Researcher: The target is a pectinesterase inhibitor domain-containing protein from Cryptomeria japonica.

Target sequence: MASYRSGLLCAIMFLAIHGGWAQTSDTISNACSNALYTHFCVSSLSKASGALEADLTQLSVIAVRLSSEVAKPVSRFIEKLKKRNPNVSALEDCSDLLKDTREQLHDSQSELKQLSNVNFMEYVEDVLTRLSGVETNQDTCLSGLKESNVPATLVSSVKDNTDNLTMLISDTLAVVSTLRQQGHI

Starting minibinder: MTIKEKQIEQKKKAKEYHKELFPKHLEKLRKARSKKEKSKVRKEFRKVMYKIAKAIAKELFNA

Co-folded model of the target and the binder:
């Protein structure tokens, strides 16, 4: 009884110290409390380079950068799928929409890196508009596939490969909305 | 409204507008006779959706 209970307590402490619990920060917790996908927001941002030490402006840049990095393999997946299915016009639409997504994320990152007291509201509102438009790009892609008489497995495959990006963009919207509300430069 | 409640409402409104406008977008795509025309139709739909996104954000976050 006593040695068994001692062994269990040691195992719990070992797991807590050696990766049983993910590290996060007050800034990440604050911003992610506003996210639709709260646990995904905390998990994803806490793993990103520099995020644990970031203020809210820096965290906004990191969230957009993480979204851009996830968009790259999604873009490669869509291009492969388009090549395998050249007669599916909706995949061409998905390819164009993902190119637009990557451009908007790049421009959003640039604007967030250039925030100043003079341009703060203009740039933050522009970033929120870009990210909101990018969210509609996934809906357009998936809706087009559903209307194209393609196998349901193709639609599921595209959804499964784009959902993480969409959740990251939603999380990024929450971070940037928190930045606008709290006004820290 | 909280930021989370604003995001829920923003997503809801954006999906409602998309649902309303997407059938007309598909019709325009079917009528387009070339890749160049289809590209123009796609750009126009994106511009409409971005204008809508801007309007929803202004209503919910800038008021």
């Amino acid at each position: 009884m006593a040695s068994y209970r001692s062994g269990l307590l040691c195992a719990i402490m070992f797991l807590a110290i050696h990766g049983g619990w993910a590290q996060t920060s007050d800034t990440i917790s604050n911003a992610c409390s506003n996210a639709l996908y709260t646990h995904f927001c905390v998990s994803s941002l806490s793993k990103a380079s520099g995020a644990l030490e970031a203020d809210l402006t820096q965290l906004s840049v990191i969230a957009v950068r993480l979204s851009s990095e996830v968009a790259k393999p999604v873009s490669r997946f869509i291009e492969k799928l388009k090549k395998r299915n050249p007669n599916v016009s909706a995949l061409e639409d998905c390819s164009d929409l993902l190119k637009d997504t990557r451009e908007q994320l790049h421009d959003s990152q640039s604007e967030l890196k250039q925030l100043s007291n003079v341009n703060f509201m203009e740039y933050v509102e522009d970033v929120l508009t870009r990210l909101s438009g990018v969210e509609t790009n996934q809906d357009t892609c998936l809706s087009g596939l559903k209307e194209s008489n393609v196998p349901a497995t193709l639609v599921s495959s595209v959804k499964d490969n784009t959902d993480n990006l969409t959740m990251l963009i939603s999380d990024t919207l929450a971070v940037v909305s928190t930045l606008r509300q709290q006004g820290h430069i | 409204m909280t930021i989370k409640e604003k995001q829920i409402e923003q997503k809801k409104k954006a999906k409602e507008y998309h649902k309303e406008l997407f059938p007309k977008h598909l019709e325009k795509l079917r009528k387009a006779r070339s890749k160049k025309e289809k590209s123009k139709v796609r750009k126009e739909f994106r511009k409409v959706m971005y204008k809508i996104a801007k309007a929803i954000a202004k209503e919910l976050f800038n008021a």

Modeller: All structures and binding outcomes discussed here are computed predictions, not measurements.

Researcher: What happens with Phe45Thr and Lys54Leu, in the binder's second helix?

Modeller: The pair comes out far behind in the prediction. Originally, Phe45 rests against the target's Thr140 and Lys54 against its Thr129. The mutant has no reliably modelled placement, so its contacts are unknown, and neither mutation can be blamed alone. The starting design remains the template, the best so far, on which the next step builds.

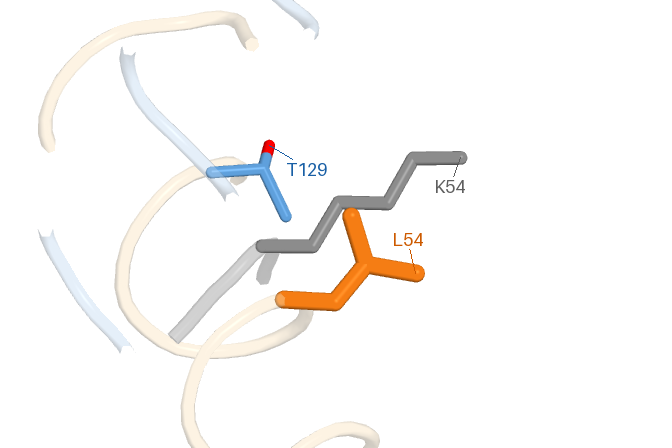
Lys54Leu beside target Thr129, with the old side chain gray, the new one orange and target residues blue. Each close-up shows one of several predicted models, with close polar atoms joined by dashes; the text counts only contacts that most of the models share.

Researcher: And His25Thr and Arg30Lys in the first helix, with Asn62Ile in the second?

Modeller: They come out about level, and the template stays. Positions 25 and 30 have no stable contact before or after. Ile62 lies against the target's Glu125, as asparagine does, and adds a backbone hydrogen bond to its Arg180 without evident benefit.

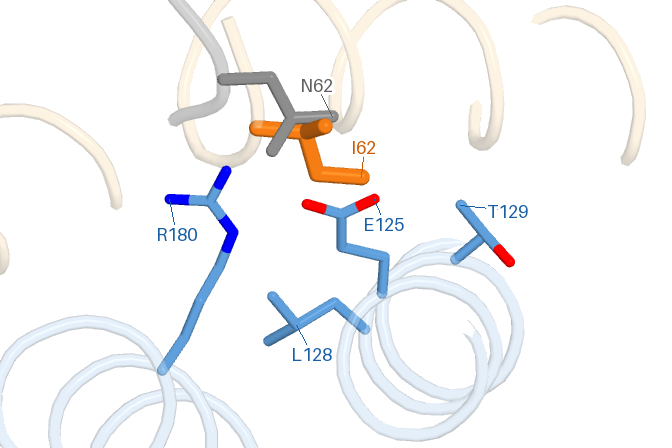
Asn62Ile with target Glu125, Leu128 and Arg180.

Researcher: What about Gln7Leu, early in the first helix?

Modeller: It comes out ahead and becomes the template. Glutamine touches the target's Leu36 and Ala174 and hydrogen-bonds to its Ser170 backbone. Leucine gives up that bond and settles against target Leu173 and Ala174, a nonpolar patch that plausibly suits it.

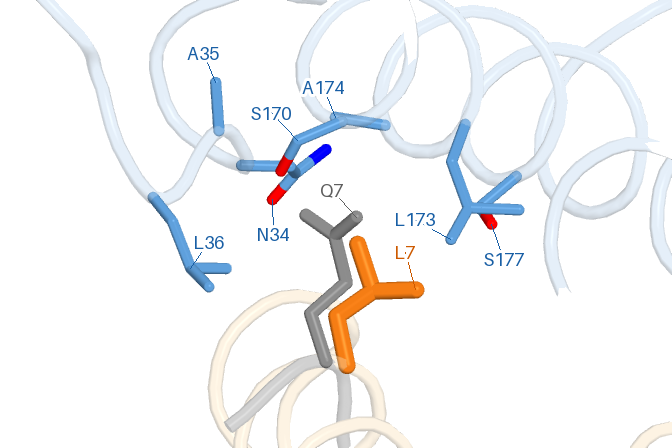
Gln7Leu with target Leu36, Ser170, Leu173 and Ala174.

Researcher: How do His18Gln, Arg42Tyr and Phe45Leu fare?

Modeller: The prediction puts them far behind. In the first helix, Gln18 still hydrogen-bonds to target Thr140 but loses histidine's contact with Asp139. In the second, Tyr42 meets target Asp96 but cannot keep arginine's salt bridge to Asp93, while Leu45 leaves target Thr140 and only grazes Asp93. Lost charge pairing and lost aromatic packing may both contribute.

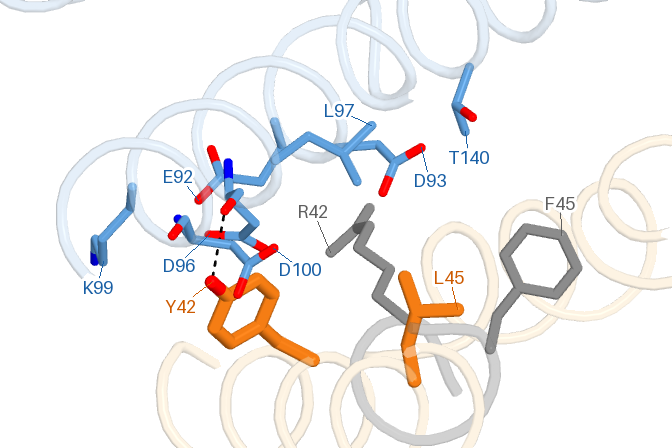
Arg42Tyr and Phe45Leu with target Asp93, Asp96 and Thr140.

Researcher: What does Leu7Asn do?

Modeller: It comes out roughly even, so leucine stays. Asparagine trades packing against the target's Leu173 and Ala174 for hydrogen bonds to its Ser177 and Asn34 backbone. Polar contacts can apparently substitute for nonpolar ones here.

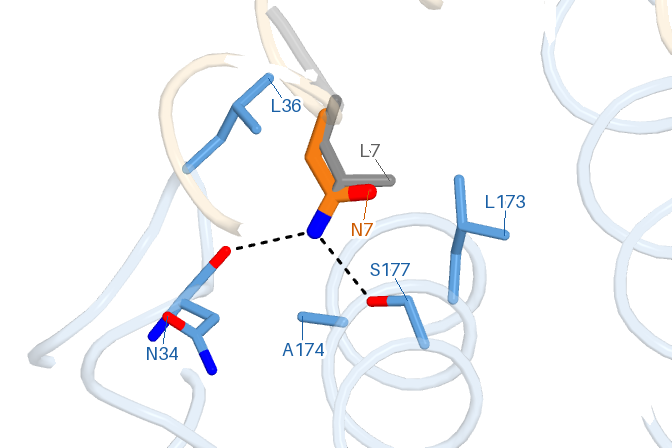
Leu7Asn with target Asn34, Leu173, Ala174 and Ser177.

Researcher: And Phe22Arg, Leu26Phe and Leu29Gly, along the first helix?

Modeller: This step falls far behind. Phe22 lies against the target's Ser143 and Gly144, which arginine only brushes. Phe26 keeps leucine's contact with target Glu147, and Gly29 loses a faint touch on target Asp93. The binder's Tyr50 also loses its hydrogen bond to target Asp100. Poorer packing could be responsible, as could glycine's tendency to destabilize helices.

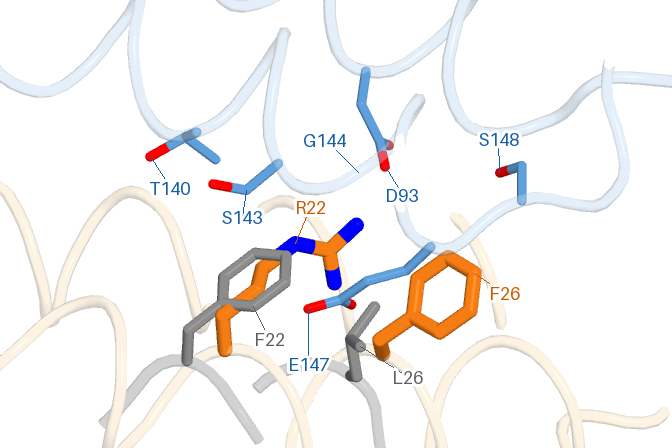
Phe22Arg and Leu26Phe with target Ser143, Gly144 and Glu147.

Researcher: What about Arg46His, in the second helix?

Modeller: That comes out behind. Both side chains touch the target's Leu97, but only arginine reaches its Asp100 and forms a salt bridge. Histidine is shorter and mostly neutral, so this lone mutation suggests that reach and positive charge matter here.

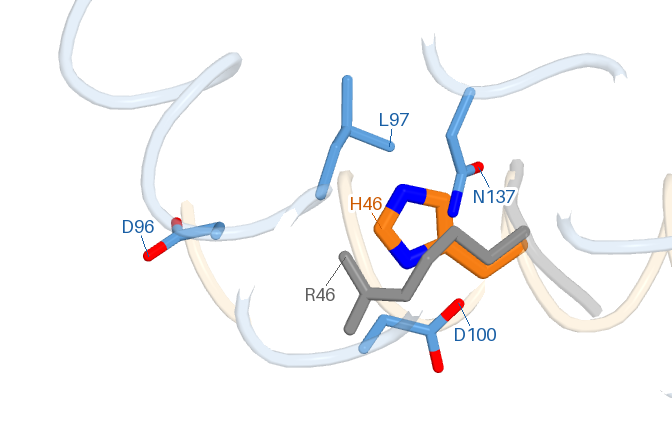
Arg46His with target Leu97 and Asp100.

Researcher: How does the combination of Phe22Leu, Leu29Phe and Tyr50Leu compare?

Modeller: It lands far behind the template. Leu22 loses the target's Ser143 and Gly144, although Phe29 gains packing against its Asp93. In the second helix, Tyr50 hydrogen-bonds to target Asp100 and also touches Gln104, Arg130 and Gly133, whereas leucine, lacking the ring and hydroxyl, meets only target Thr129. Removing the rings at 22 and 50 is a likely cause, though their effects aren't separated.

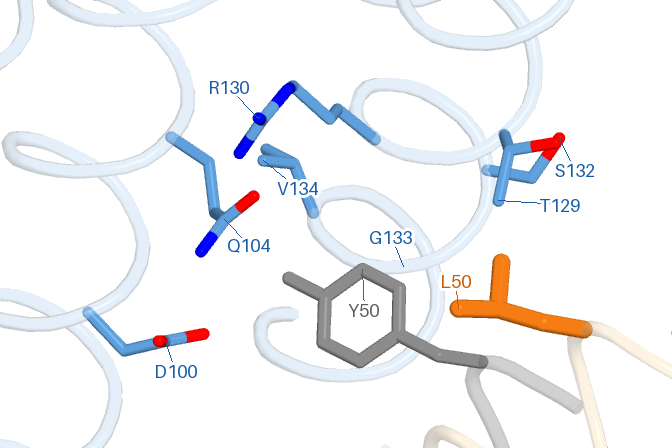
Tyr50Leu with target Asp100, Gln104, Thr129 and Gly133.

Researcher: And Gln10Leu with Ala63Ser?

Modeller: The prediction is essentially unchanged, and neither is kept. In the first helix, Leu10 replaces a hydrogen bond to target Ser132 with packing against it, perhaps an even exchange. Position 63, at the binder's tail, has no lasting contact either way.

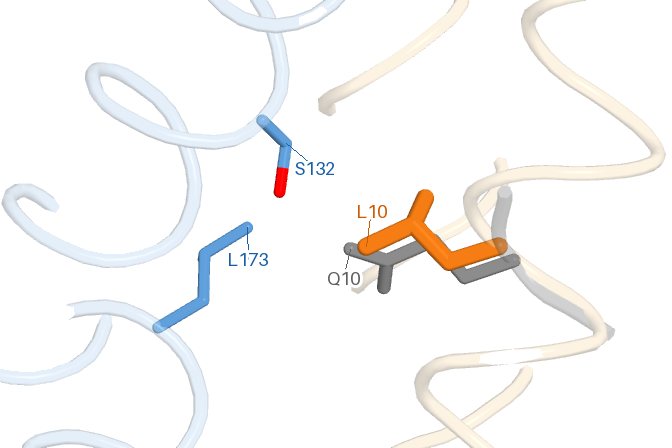
Gln10Leu with target Ser132 and Leu173.

Researcher: What comes of Leu7Gln, Glu9Leu and Ala14Leu, in the first helix?

Modeller: They come out about level, so the template stands. Gln7 now touches target Leu173 and Ala174 as leucine does, and position 9 stays off the interface. Leu14 packs against target Ser132 and Thr136, where alanine only grazes the latter. That might offset the return to glutamine, but the contacts don't settle it.

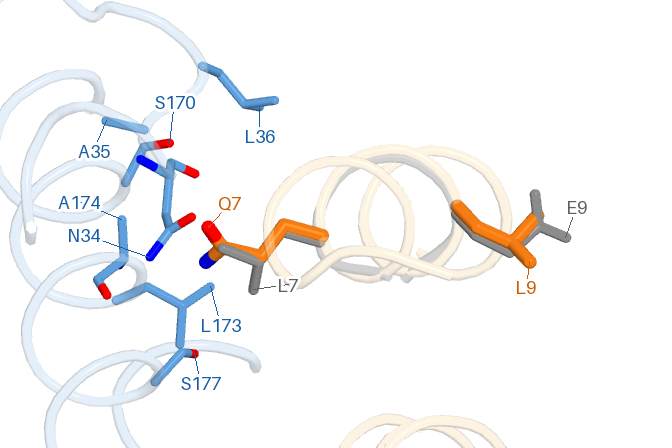
Leu7Gln and Glu9Leu, with target Leu173 and Ala174.

Researcher: What about Lys38Arg and Asn62Phe, toward opposite ends of the second helix?

Modeller: Together they come out ahead and enter the template. Neither old residue holds a stable contact in the previous template. Arg38 reaches the target's Ser89 and forms a salt bridge with its Asp93, while Phe62 lies against target Glu125, Leu128 and Arg180. The added charge pair, the broad ring or both may help.

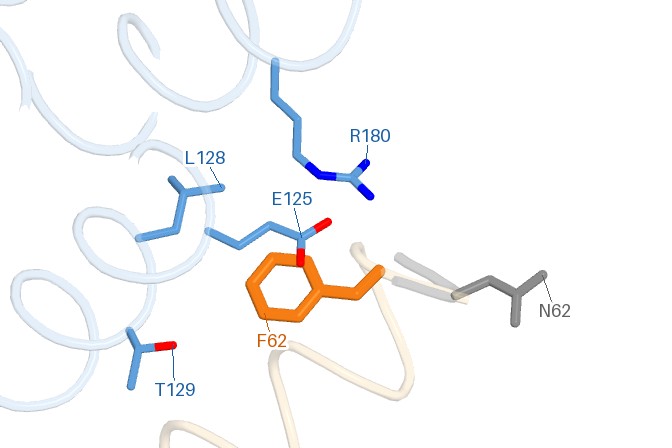
Asn62Phe with target Glu125, Leu128 and Arg180.

Researcher: How do Arg38Asn and Phe61Trp do, in that same helix?

Modeller: They come out far behind in the prediction. Short, neutral Asn38 loses the salt bridge to target Asp93 and hardly reaches Ser89. Trp61 keeps the backbone hydrogen bond to target Arg180 and adds contact with Ser177. The binder's Lys15 also loses its bridge to target Asp139. Lost charge pairs may explain this, but tryptophan's bulk could contribute.

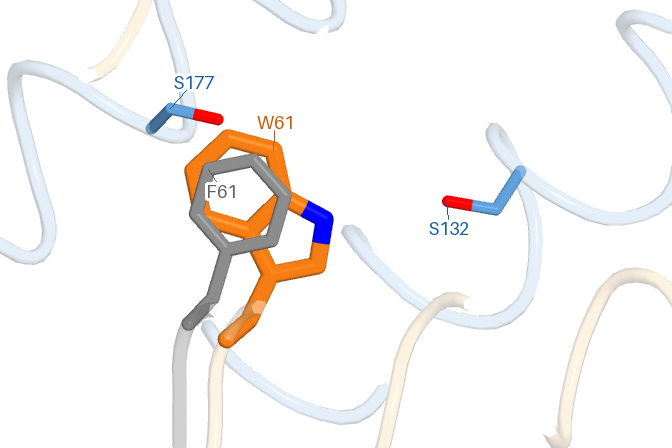
Phe61Trp with target Ser132 and Ser177.

Researcher: And Lys54Arg?

Modeller: It is about even, so lysine stays. Both long, positive side chains rest against the target's Thr129, and arginine finds no new partner.

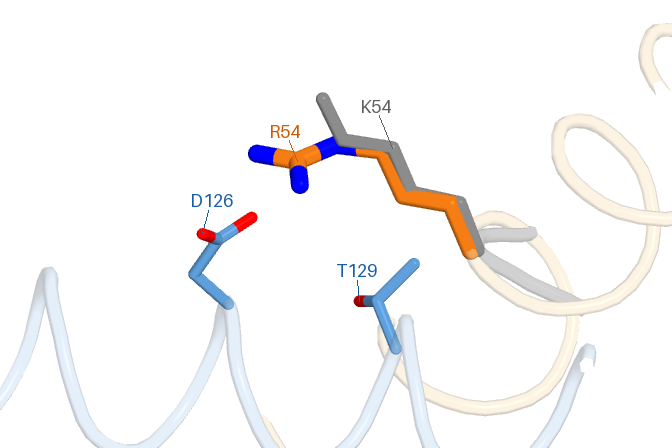
Lys54Arg with target Asp126 and Thr129.

Researcher: What happens with Ile3Thr in the first helix, plus Ala57Val and Lys58Arg in the second?

Modeller: The prediction places them ahead, and all join the template. Thr3 keeps the target's Asn34 and Ser177 but loses its Gln181. Positions 57 and 58 previously lack stable contacts; now Val57 meets target Leu128 and Arg58 forms a salt bridge with target Glu125. These nonpolar and charged matches plausibly explain the gain, though no mutation is isolated.

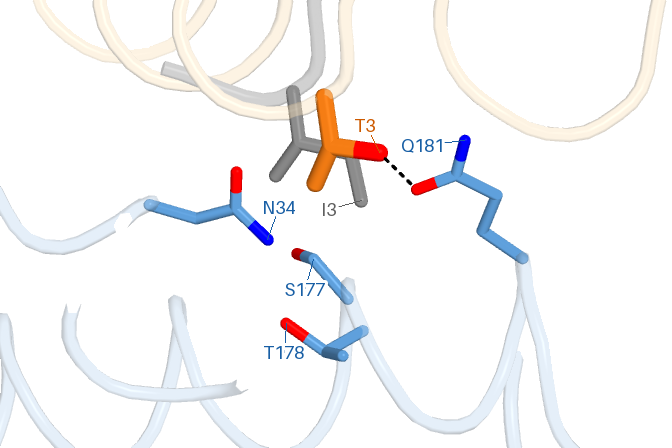
Ile3Thr with target Asn34, Ser177 and Gln181.

Researcher: What about Arg30Tyr, in the first helix?

Modeller: That comes out level, and arginine stays. Either residue hydrogen-bonds to the backbone of target Glu147, an interaction that needs no positive charge.

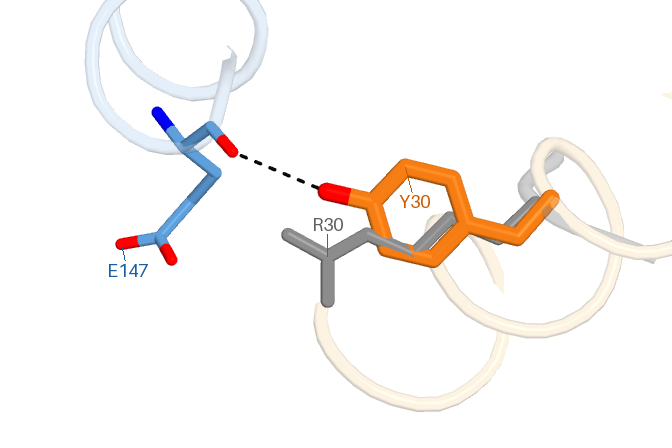
Arg30Tyr with target Glu147.

Researcher: Which design is best overall?

Modeller: The one carrying Ile3Thr, Gln7Leu, Lys38Arg, Ala57Val, Lys58Arg and Asn62Phe. It comes out far ahead of the start, with a confidently predicted interface.

Final sequence: MTTKEKLIEQKKKAKEYHKELFPKHLEKLRKARSKKERSKVRKEFRKVMYKIAKAIVRELFFA

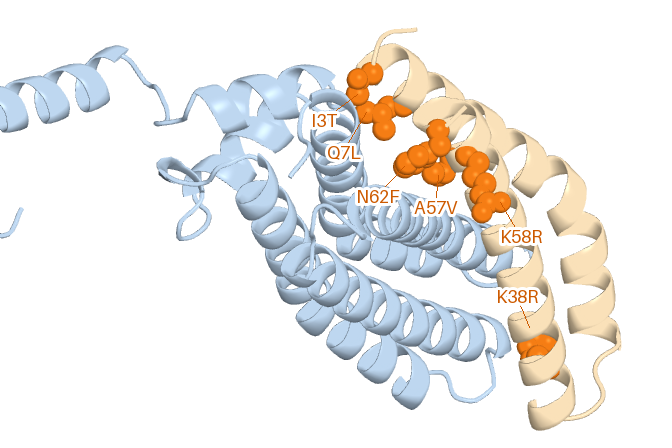
The final complex, with the target pale blue, the binder pale orange and side chains that differ from the start as orange spheres.

Researcher: What does this target want from a binder?

Modeller: The predictions favor long, positive side chains facing its acidic residues. Binder Arg38, Arg42 and Arg46 cover the target's Asp93, Asp96 and Asp100, while Lys15 pairs with its Asp139 and Arg58 with its Glu125. The evidence is most direct for Arg46.

They also favor aromatic packing: Phe22 at target Ser143, Phe45 at target Thr140, and Tyr50 with its hydrogen bond to target Asp100. Binder His18 hydrogen-bonds to that same Thr140, and nonpolar Val57 and Phe62 cover target Leu128. These preferences rest on grouped mutations, so they are less certain individually.

Binder position 7 accepts leucine or asparagine, and positions 10, 30 and 54 tolerate some substitutions. The changes to avoid, by these predictions, are shorter, neutral residues facing the aspartates and combinations that remove the rings at 22, 45 or 50.